Fitting a minibinder to Brevundimonas PilT

How does a small helical protein grip a surface made largely of short side chains, prolines and exposed backbone? Such a site offers little greasy bulk to bury, and acidic residues lie along its edges. That is the problem posed by our target, a sequence from the Brevundimonas twitching motility protein PilT. Every structure and outcome here is a computed prediction, untested by experiment.

Target sequence: MRLLLDTHVFIWAMGQVERLPDYVSDAIGDPDNEVWLSAASIYEIEYKRERDPLLRRLPGDLIPAADALPAEWLPINPRHALTAARLDRVHKDPWDRLIAAQAMVEGLIVVSVDPAMKAFGMETLW

Starting binder, 64 residues: SKAEEIKEDFKVMYWIVKILLKYKKKGKITEEELKQQVKEGVTLYVKYFKPDYDVEEVMEILLQ

Here is the predicted structure of the unmutated complex.
């Protein structure tokens, strides 16, 4: 499988792995799977960190801290940004829109508990 | 026991060690690469989440 973690799953994988169902943590840990982290998740965490006590507990430098995970960073490109801007705007924040757009453009399965990801018509793991 | 305490307090690192062992079993990393990656992860985890623990003691427990 080719997986893209949403921001919540990324946060849990870094510090609260017990929140992941076994089949999710097994999929992330499977050497035959590709696991991607969105650059949008860094932006979301750093933007919200001062207002959210749970985010304040995360490492101050998220990029090297995430190197312990069996995953690679997925940068945001213009096609990702354009696709995100054109998604249905009724119920989604800009970071989830970017993550969904990246998954659509790159053909990735989103690992997310959020039912709104399915509402974008994406394949999800959760 | 001390091992159970570290396993509980370092659940994420224990999970990462299990993953890296799968990678080693598949020949994707060496034993030395596994040990180095675990050491880097434990060092960061102690620094940011569990600063009262000794890195080398945690390493010994996780790699048993």
């Amino acid at each position: 499988m080719r997986l893209l973690l949403d921001t919540h799953v990324f946060i849990w994988a870094m510090g609260q792995v017990e929140r992941l169902p076994d089949y999710v943590s097994d999929a992330i840990g499977d050497p035959d799977n590709e696991v991607w982290l969105s650059a949008a998740s860094i932006y979301e965490i750093e933007y919200k960190r001062e207002r959210d006590p749970l985010l304040r507990r995360l490492p101050g430098d998220l990029i090297p801290a995430a190197d312990a995970l069996p995953a690679e960073w997925l940068p945001i490109n213009p096609r990702h940004a354009l696709t995100a801007a054109r998604l249905d705007r009724v119920h989604k924040d800009p970071w989830d829109r970017l993550i969904a757009a990246q998954a659509m453009v790159e053909g990735l399965i989103v690992v997310s508990v959020d039912p709104a990801m399915k509402a974008f018509g994406m394949e999800t793991l959760w | 026991s001390k091992a159970e305490e570290i396993k509980e307090d370092f659940k994420v690192m224990y999970w990462i060690v299990k993953i890296l062992l799968k990678y080693k079993k598949k020949g994707k990393i060496t034993e030395e690469e596994l040990k180095q990656q675990v050491k880097e992860g434990v060092t960061l985890y102690v620094k940011y989440f569990k600063p009262d623990y000794d890195v080398e003691e945690v390493m010994e427990i996780l790699l048993q």

The binder meets the target mainly through its second and third helices. Each step mutates the working design, the best so far, and is compared with it.

Step 1. Problem: Is Val12 to Leu, in the binder's second helix, predicted to give a stronger binder, a weaker one or no change?

Solution: A weaker one. Val12 rests against the target's Met14, Gly15 and Val17, while the leucine variant cannot be placed reliably. A longer side chain may not fit there, and valine stays.

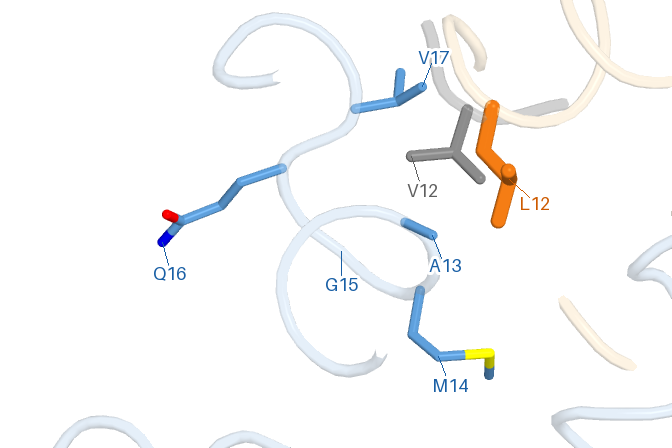
Val12 to Leu near target Met14, Gly15 and Val17, with the old side chain gray, the new one orange and the target blue. Here and below, any dashes link polar atoms that lie close in one sampled model; the text follows the consensus of the predictions, so the two can differ.

Step 2. Problem: Is a variant with Val12 to Pro, Trp15 to Ala and Tyr48 to Phe predicted to bind more strongly?

Solution: No, it appears to bind more weakly, and its pose is uncertain. Trp15 spans the target's Ala13, Val17, Leu20, Ser25 and Ile28, which alanine could hardly cover. Proline also disrupts helices, so the blame cannot be assigned.

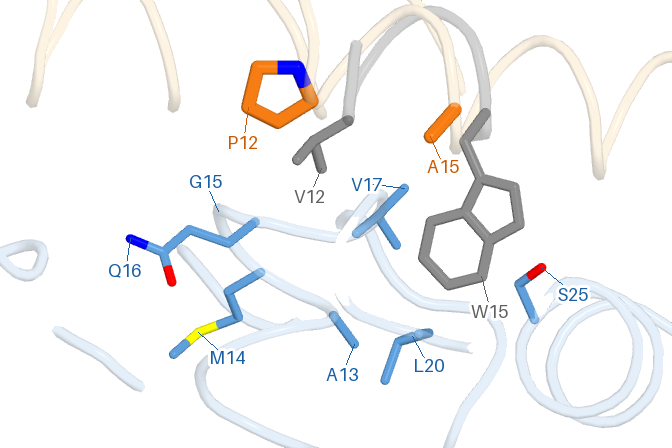
Trp15 to Ala and Val12 to Pro near target Ala13, Met14, Val17 and Leu20.

Step 3. Problem: Does Tyr23 to His, in the second helix, strengthen or weaken the modelled complex?

Solution: It strengthens it greatly and joins the working design. Tyrosine touches the target's Pro31, whereas histidine touches both Pro31 and Pro70. The smaller ring may let the helix settle better: binder Lys11 gains a salt bridge to target Glu18, Met13 reaches target Ala68, and Trp15 now hydrogen-bonds to target Ser25.

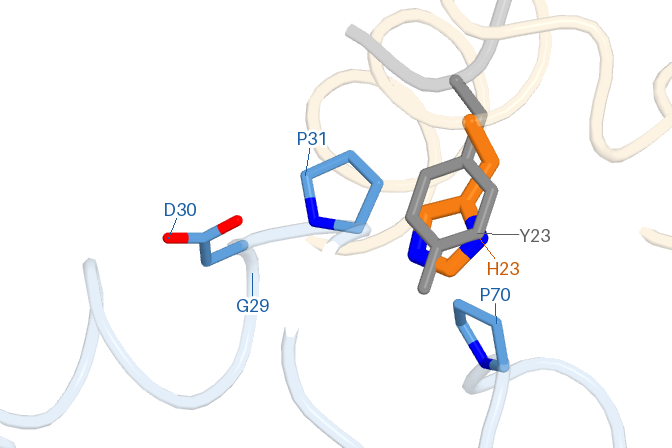
Tyr23 to His beside target Pro31 and Pro70.

Step 4. Problem: How would Lys22 to Glu, Leu44 to Asp and Lys47 to Arg change predicted engagement with the target?

Solution: They weaken it sharply, leaving no dependable pose. Lys22 normally lies on target Pro31, Leu44 on target Asp61, Pro64 and Ala65, and Lys47 pairs with Asp61. An acid so near Asp61 is one plausible culprit.

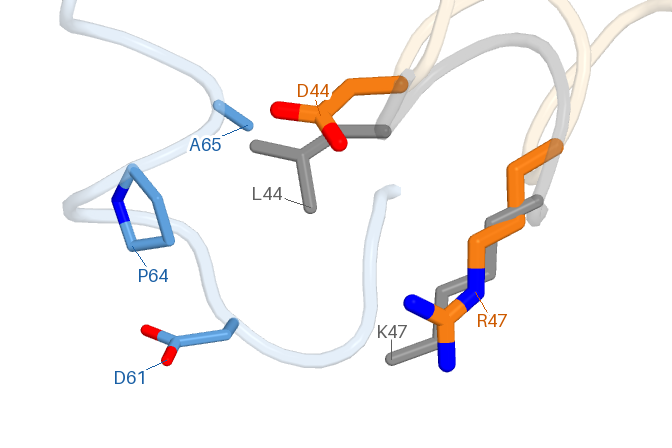
Leu44 to Asp and Lys47 to Arg near target Asp61, Pro64 and Ala65.

Step 5. Problem: Sort Gly41 to Ala with Leu44 to Ile, both in the third helix, by predicted result: stronger, weaker or unchanged.

Solution: Much weaker. Ala41 presses on target Ala68, which glycine only grazes, and Ile44 leaves target Asp61 and Pro64 for Asp67 and Ala68. The salt bridge to Glu18 and the hydrogen bond to Ser25 disappear, suggesting that the whole binder shifts.

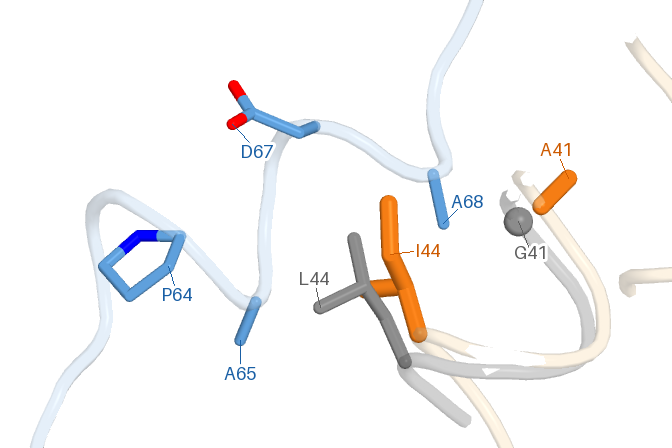
Leu44 to Ile and Gly41 to Ala near target Pro64, Ala65, Asp67 and Ala68, with the old binder laid onto the new pose.

Step 6. Problem: Is Lys28 to Tyr, in the loop after the second helix, predicted to tighten binding?

Solution: No, binding appears far weaker. Tyrosine keeps lysine's contact with target Pro31 and adds a hydrogen bond to Asp32. However, binder Met13, Trp15 and Leu20 lose target Ala68, Leu69 and Pro70 respectively, which seems to outweigh the new bond.

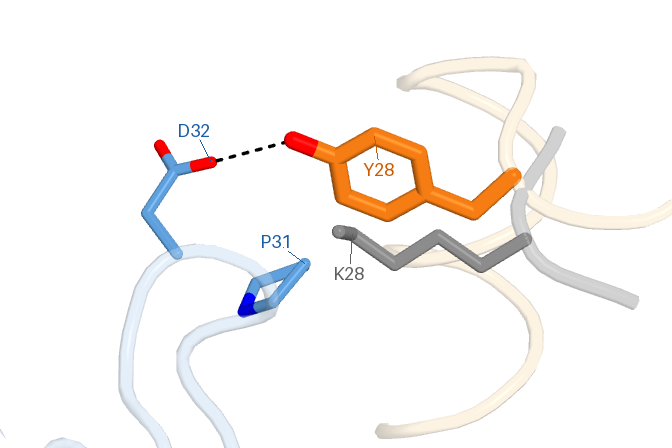
Lys28 to Tyr beside target Pro31 and Asp32.

Step 7. Problem: Does Tyr45 to Leu, in the third helix, strengthen or weaken the predicted complex?

Solution: It weakens it greatly. Tyr45 leans on target Pro59 and hydrogen-bonds to the backbone of Met14. Leucine holds no lasting contact, probably for lack of reach, and binder Leu44 and Lys47 both let go of target Asp61.

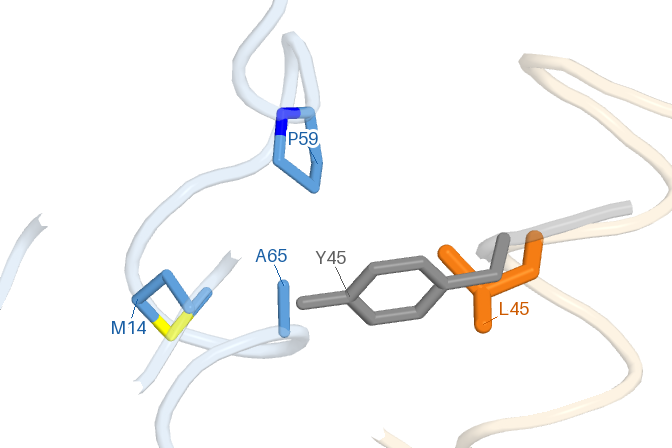
Tyr45 to Leu near target Met14, Pro59 and Ala65.

Step 8. Problem: How would Ile16 to Tyr, in the second helix, change modelled engagement?

Solution: It weakens it severely. Ile16 sits against target Ala68 and Leu69, while the tyrosine variant has no trustworthy placement. A long ring with a polar tip is probably too much for this nonpolar spot.

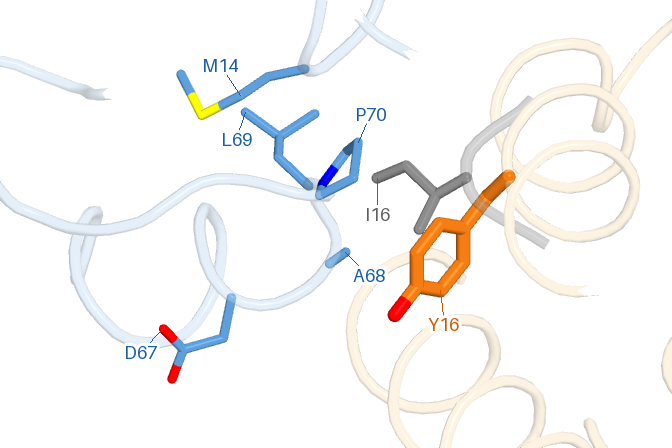
Ile16 to Tyr near target Ala68, Leu69 and Pro70.

Step 9. Problem: Stronger, weaker or unchanged: what is predicted for Val12 to Met with Met13 to Trp?

Solution: Far weaker, with the pose in doubt. Both mutations add bulk, one against target Met14, Gly15 and Val17, the other against Ala68. Either could hold the second helix off the surface.

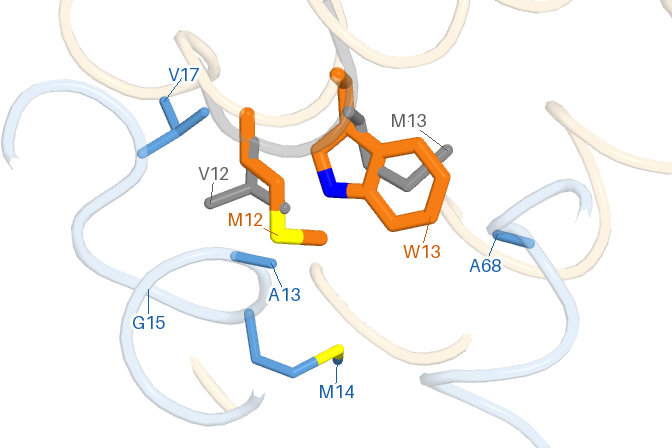
Val12 to Met and Met13 to Trp near target Met14, Gly15, Val17 and Ala68.

Step 10. Problem: Is the Tyr45 to Val variant predicted to bind more strongly?

Solution: No, it appears to bind much more weakly. Like leucine, valine keeps neither the bond to target Met14 nor the packing on Pro59. The effect spreads to the second helix, where binder Leu20 and His23 lose target Pro70.

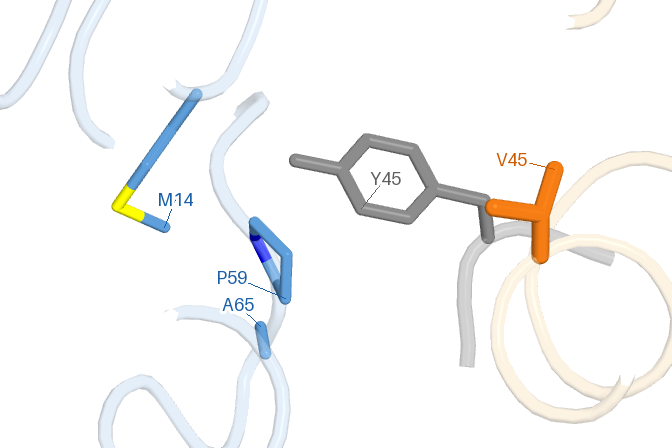
Tyr45 to Val near target Met14, Pro59 and Ala65.

Step 11. Problem: Do Lys11 to Arg and Gln37 to Phe strengthen or weaken the computed complex?

Solution: They weaken it greatly, and no clear pose emerges. Lys11 touches target Val17 and pairs with Glu18, while Gln37, in the third helix, hydrogen-bonds to the backbone of target Asp67 and Ala68. Arginine keeps the charge but phenylalanine cannot make those bonds, so it is the likelier suspect.

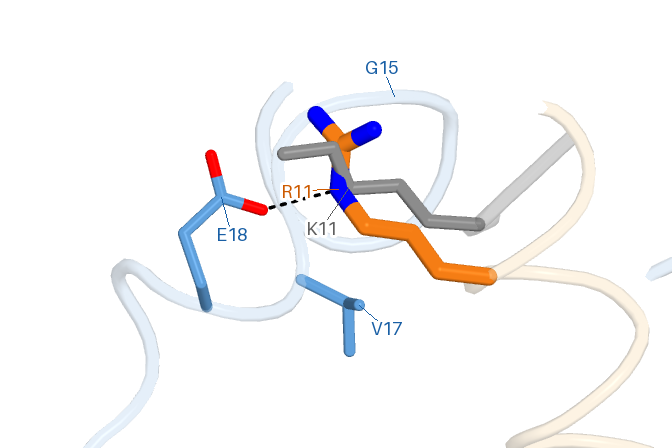
Lys11 to Arg near target Gly15, Val17 and Glu18.

Step 12. Problem: How would Tyr45 to His with Tyr48 to Phe change predicted engagement?

Solution: They weaken it. His45 finds no stable partner, so a small ring seems insufficient here. Phe48 still lies on target Gly60 and Asp61, but gives up Pro59 and tyrosine's hydrogen bonds to Asp61. Either loss could matter.

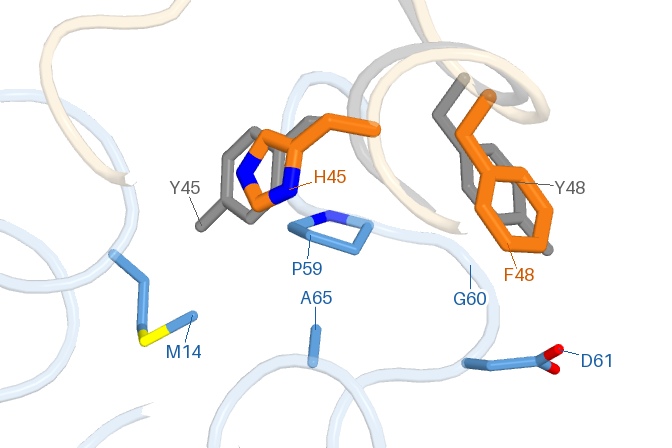
Tyr48 to Phe and Tyr45 to His near target Met14, Pro59, Gly60 and Asp61.

Step 13. Problem: Sort Val12 to Trp with Leu44 to Glu as a predicted stronger binder, a weaker binder or no change.

Solution: A much weaker binder. Trp12 keeps target Met14 and Gly15 but loses Val17, and Glu44 only skims the patch leucine covers. Binder Lys47 loses its salt bridge to target Asp61 and Tyr48 its side-chain bond there, perhaps because the new acid repels Asp61.

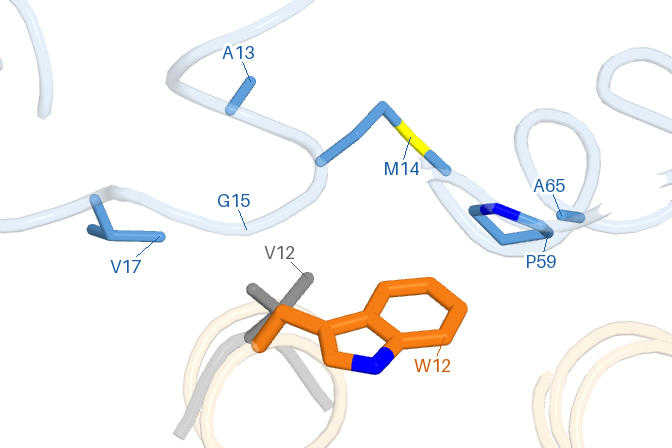
Val12 to Trp near target Met14, Gly15 and Val17.

Step 14. Problem: Is a variant with Leu44 to Val and Tyr45 to Trp predicted to bind more strongly?

Solution: Yes, it appears to, and both mutations enter the working design. Val44 keeps target Pro64 and Ala65 while releasing Asp61. Trp45 packs against target Met14, Pro59 and Ala65, and its hydrogen bond goes to the backbone of Ala65 instead of Met14. The large ring may suit a smaller neighbour, though neither mutation is tested alone. Binder Phe49 meanwhile loses target Arg57 and Leu58.

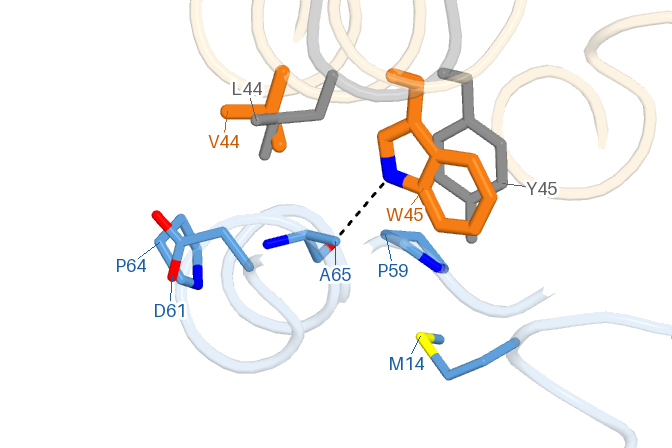
Tyr45 to Trp and Leu44 to Val near target Met14, Pro59, Pro64 and Ala65.

Step 15. Problem: Does Gln37 to Arg strengthen or weaken the modelled complex?

Solution: It does neither, so glutamine stays. Arginine still bonds to the backbone of target Asp67 and swaps Ala68 for Leu69. One hydrogen-bond donor apparently serves as well as the other.

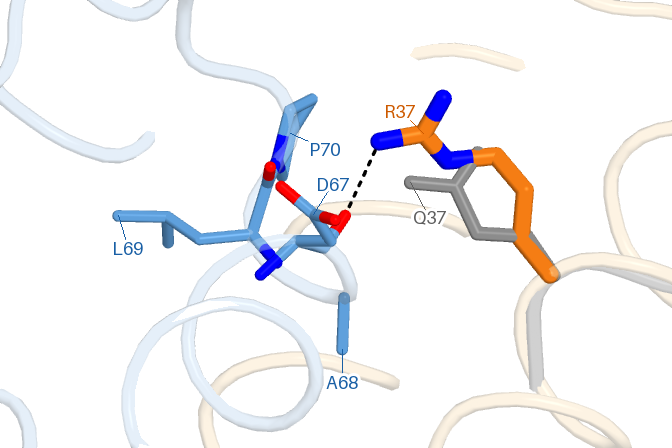
Gln37 to Arg near target Asp67, Ala68 and Leu69.

Step 16. Problem: How would Ile19 to Thr with Leu20 to Ile, in the second helix, change predicted engagement?

Solution: They weaken it drastically, and the placement becomes unreliable. Ile19 covers target Gly29 and Pro70, and binder Leu20 also touches Pro70. Threonine is smaller and more polar, and isoleucine branches closer to the backbone, so either might spoil this packing.

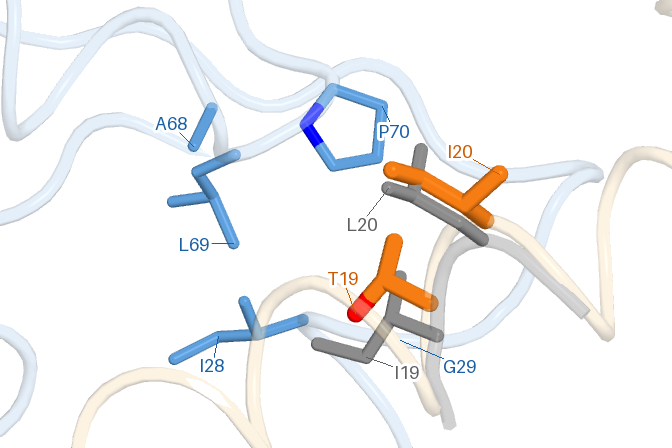
Ile19 to Thr and Leu20 to Ile near target Gly29 and Pro70, with the variant laid onto the earlier design's pose.

Step 17. Problem: Is Gly41 to Tyr with Val44 to Glu predicted to give a stronger binder, a weaker one or no change?

Solution: A far weaker one. Tyr41 lands on target Ala65 and Ala68, but Glu44 loses valine's contacts, and binder Gln37 loses its bonds to the target backbone. Crowding at 41 and charge at 44 are both plausible causes.

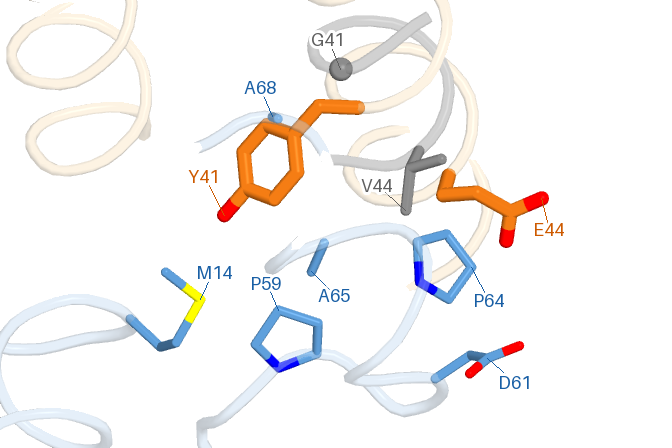
Gly41 to Tyr and Val44 to Glu near target Pro64, Ala65 and Ala68.

Step 18. Problem: Is a variant with Gln37 to Arg, Trp45 to Tyr and Phe49 to Leu predicted to bind more strongly?

Solution: Yes, it appears stronger, and all three are kept. Tyr45 regains the bond to the backbone of target Met14 while touching Pro59 and Ala65. Leu49 lies along target Arg57, Leu58 and Pro59, where phenylalanine reaches only Pro59. Arg37 bonds as in step 15, where it made no difference alone, so the gain probably involves 45, 49 or both.

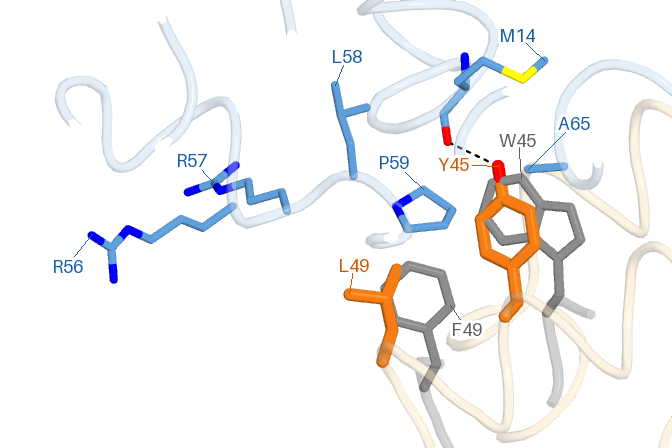
Trp45 to Tyr and Phe49 to Leu near target Met14, Arg57, Leu58 and Pro59.

That design is the best overall, with a confidently modelled interface and far stronger predicted binding than the start. It carries Tyr23 to His, Gln37 to Arg, Leu44 to Val and Phe49 to Leu.

Final binder: SKAEEIKEDFKVMYWIVKILLKHKKKGKITEEELKQRVKEGVTVYVKYLKPDYDVEEVMEILLQ

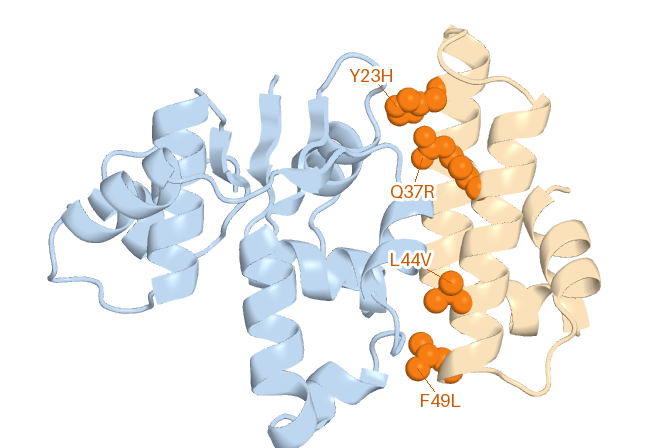
The final complex, with the target pale blue, the binder pale orange and side chains that differ from the start as orange spheres.

So what does this target want? On the binder's second helix, the predictions favor a closely fitted nonpolar face: compact Val12 against target Met14 to Val17, broad Trp15 beside it, and aliphatic residues at 16, 19 and 20 against target Ala68 to Pro70. They favor histidine over tyrosine at 23, against the target's Pro31 and Pro70. At the edges, binder Lys11 and Lys26 pair with target Glu18 and Asp32.

On the third helix, they favor a hydrogen-bond donor at 37, glycine at 41, valine or leucine at 44, and a large aromatic that can bond to the target backbone at 45. Tyr48 and Leu49 cover the target's loop from Arg57 to Asp61.

The predictions disfavor extra bulk at 12 and 16, tyrosine at 28 and smaller residues at 45. Acids at 44 and side chains at 41 also look best avoided, though they were only tried alongside other mutations.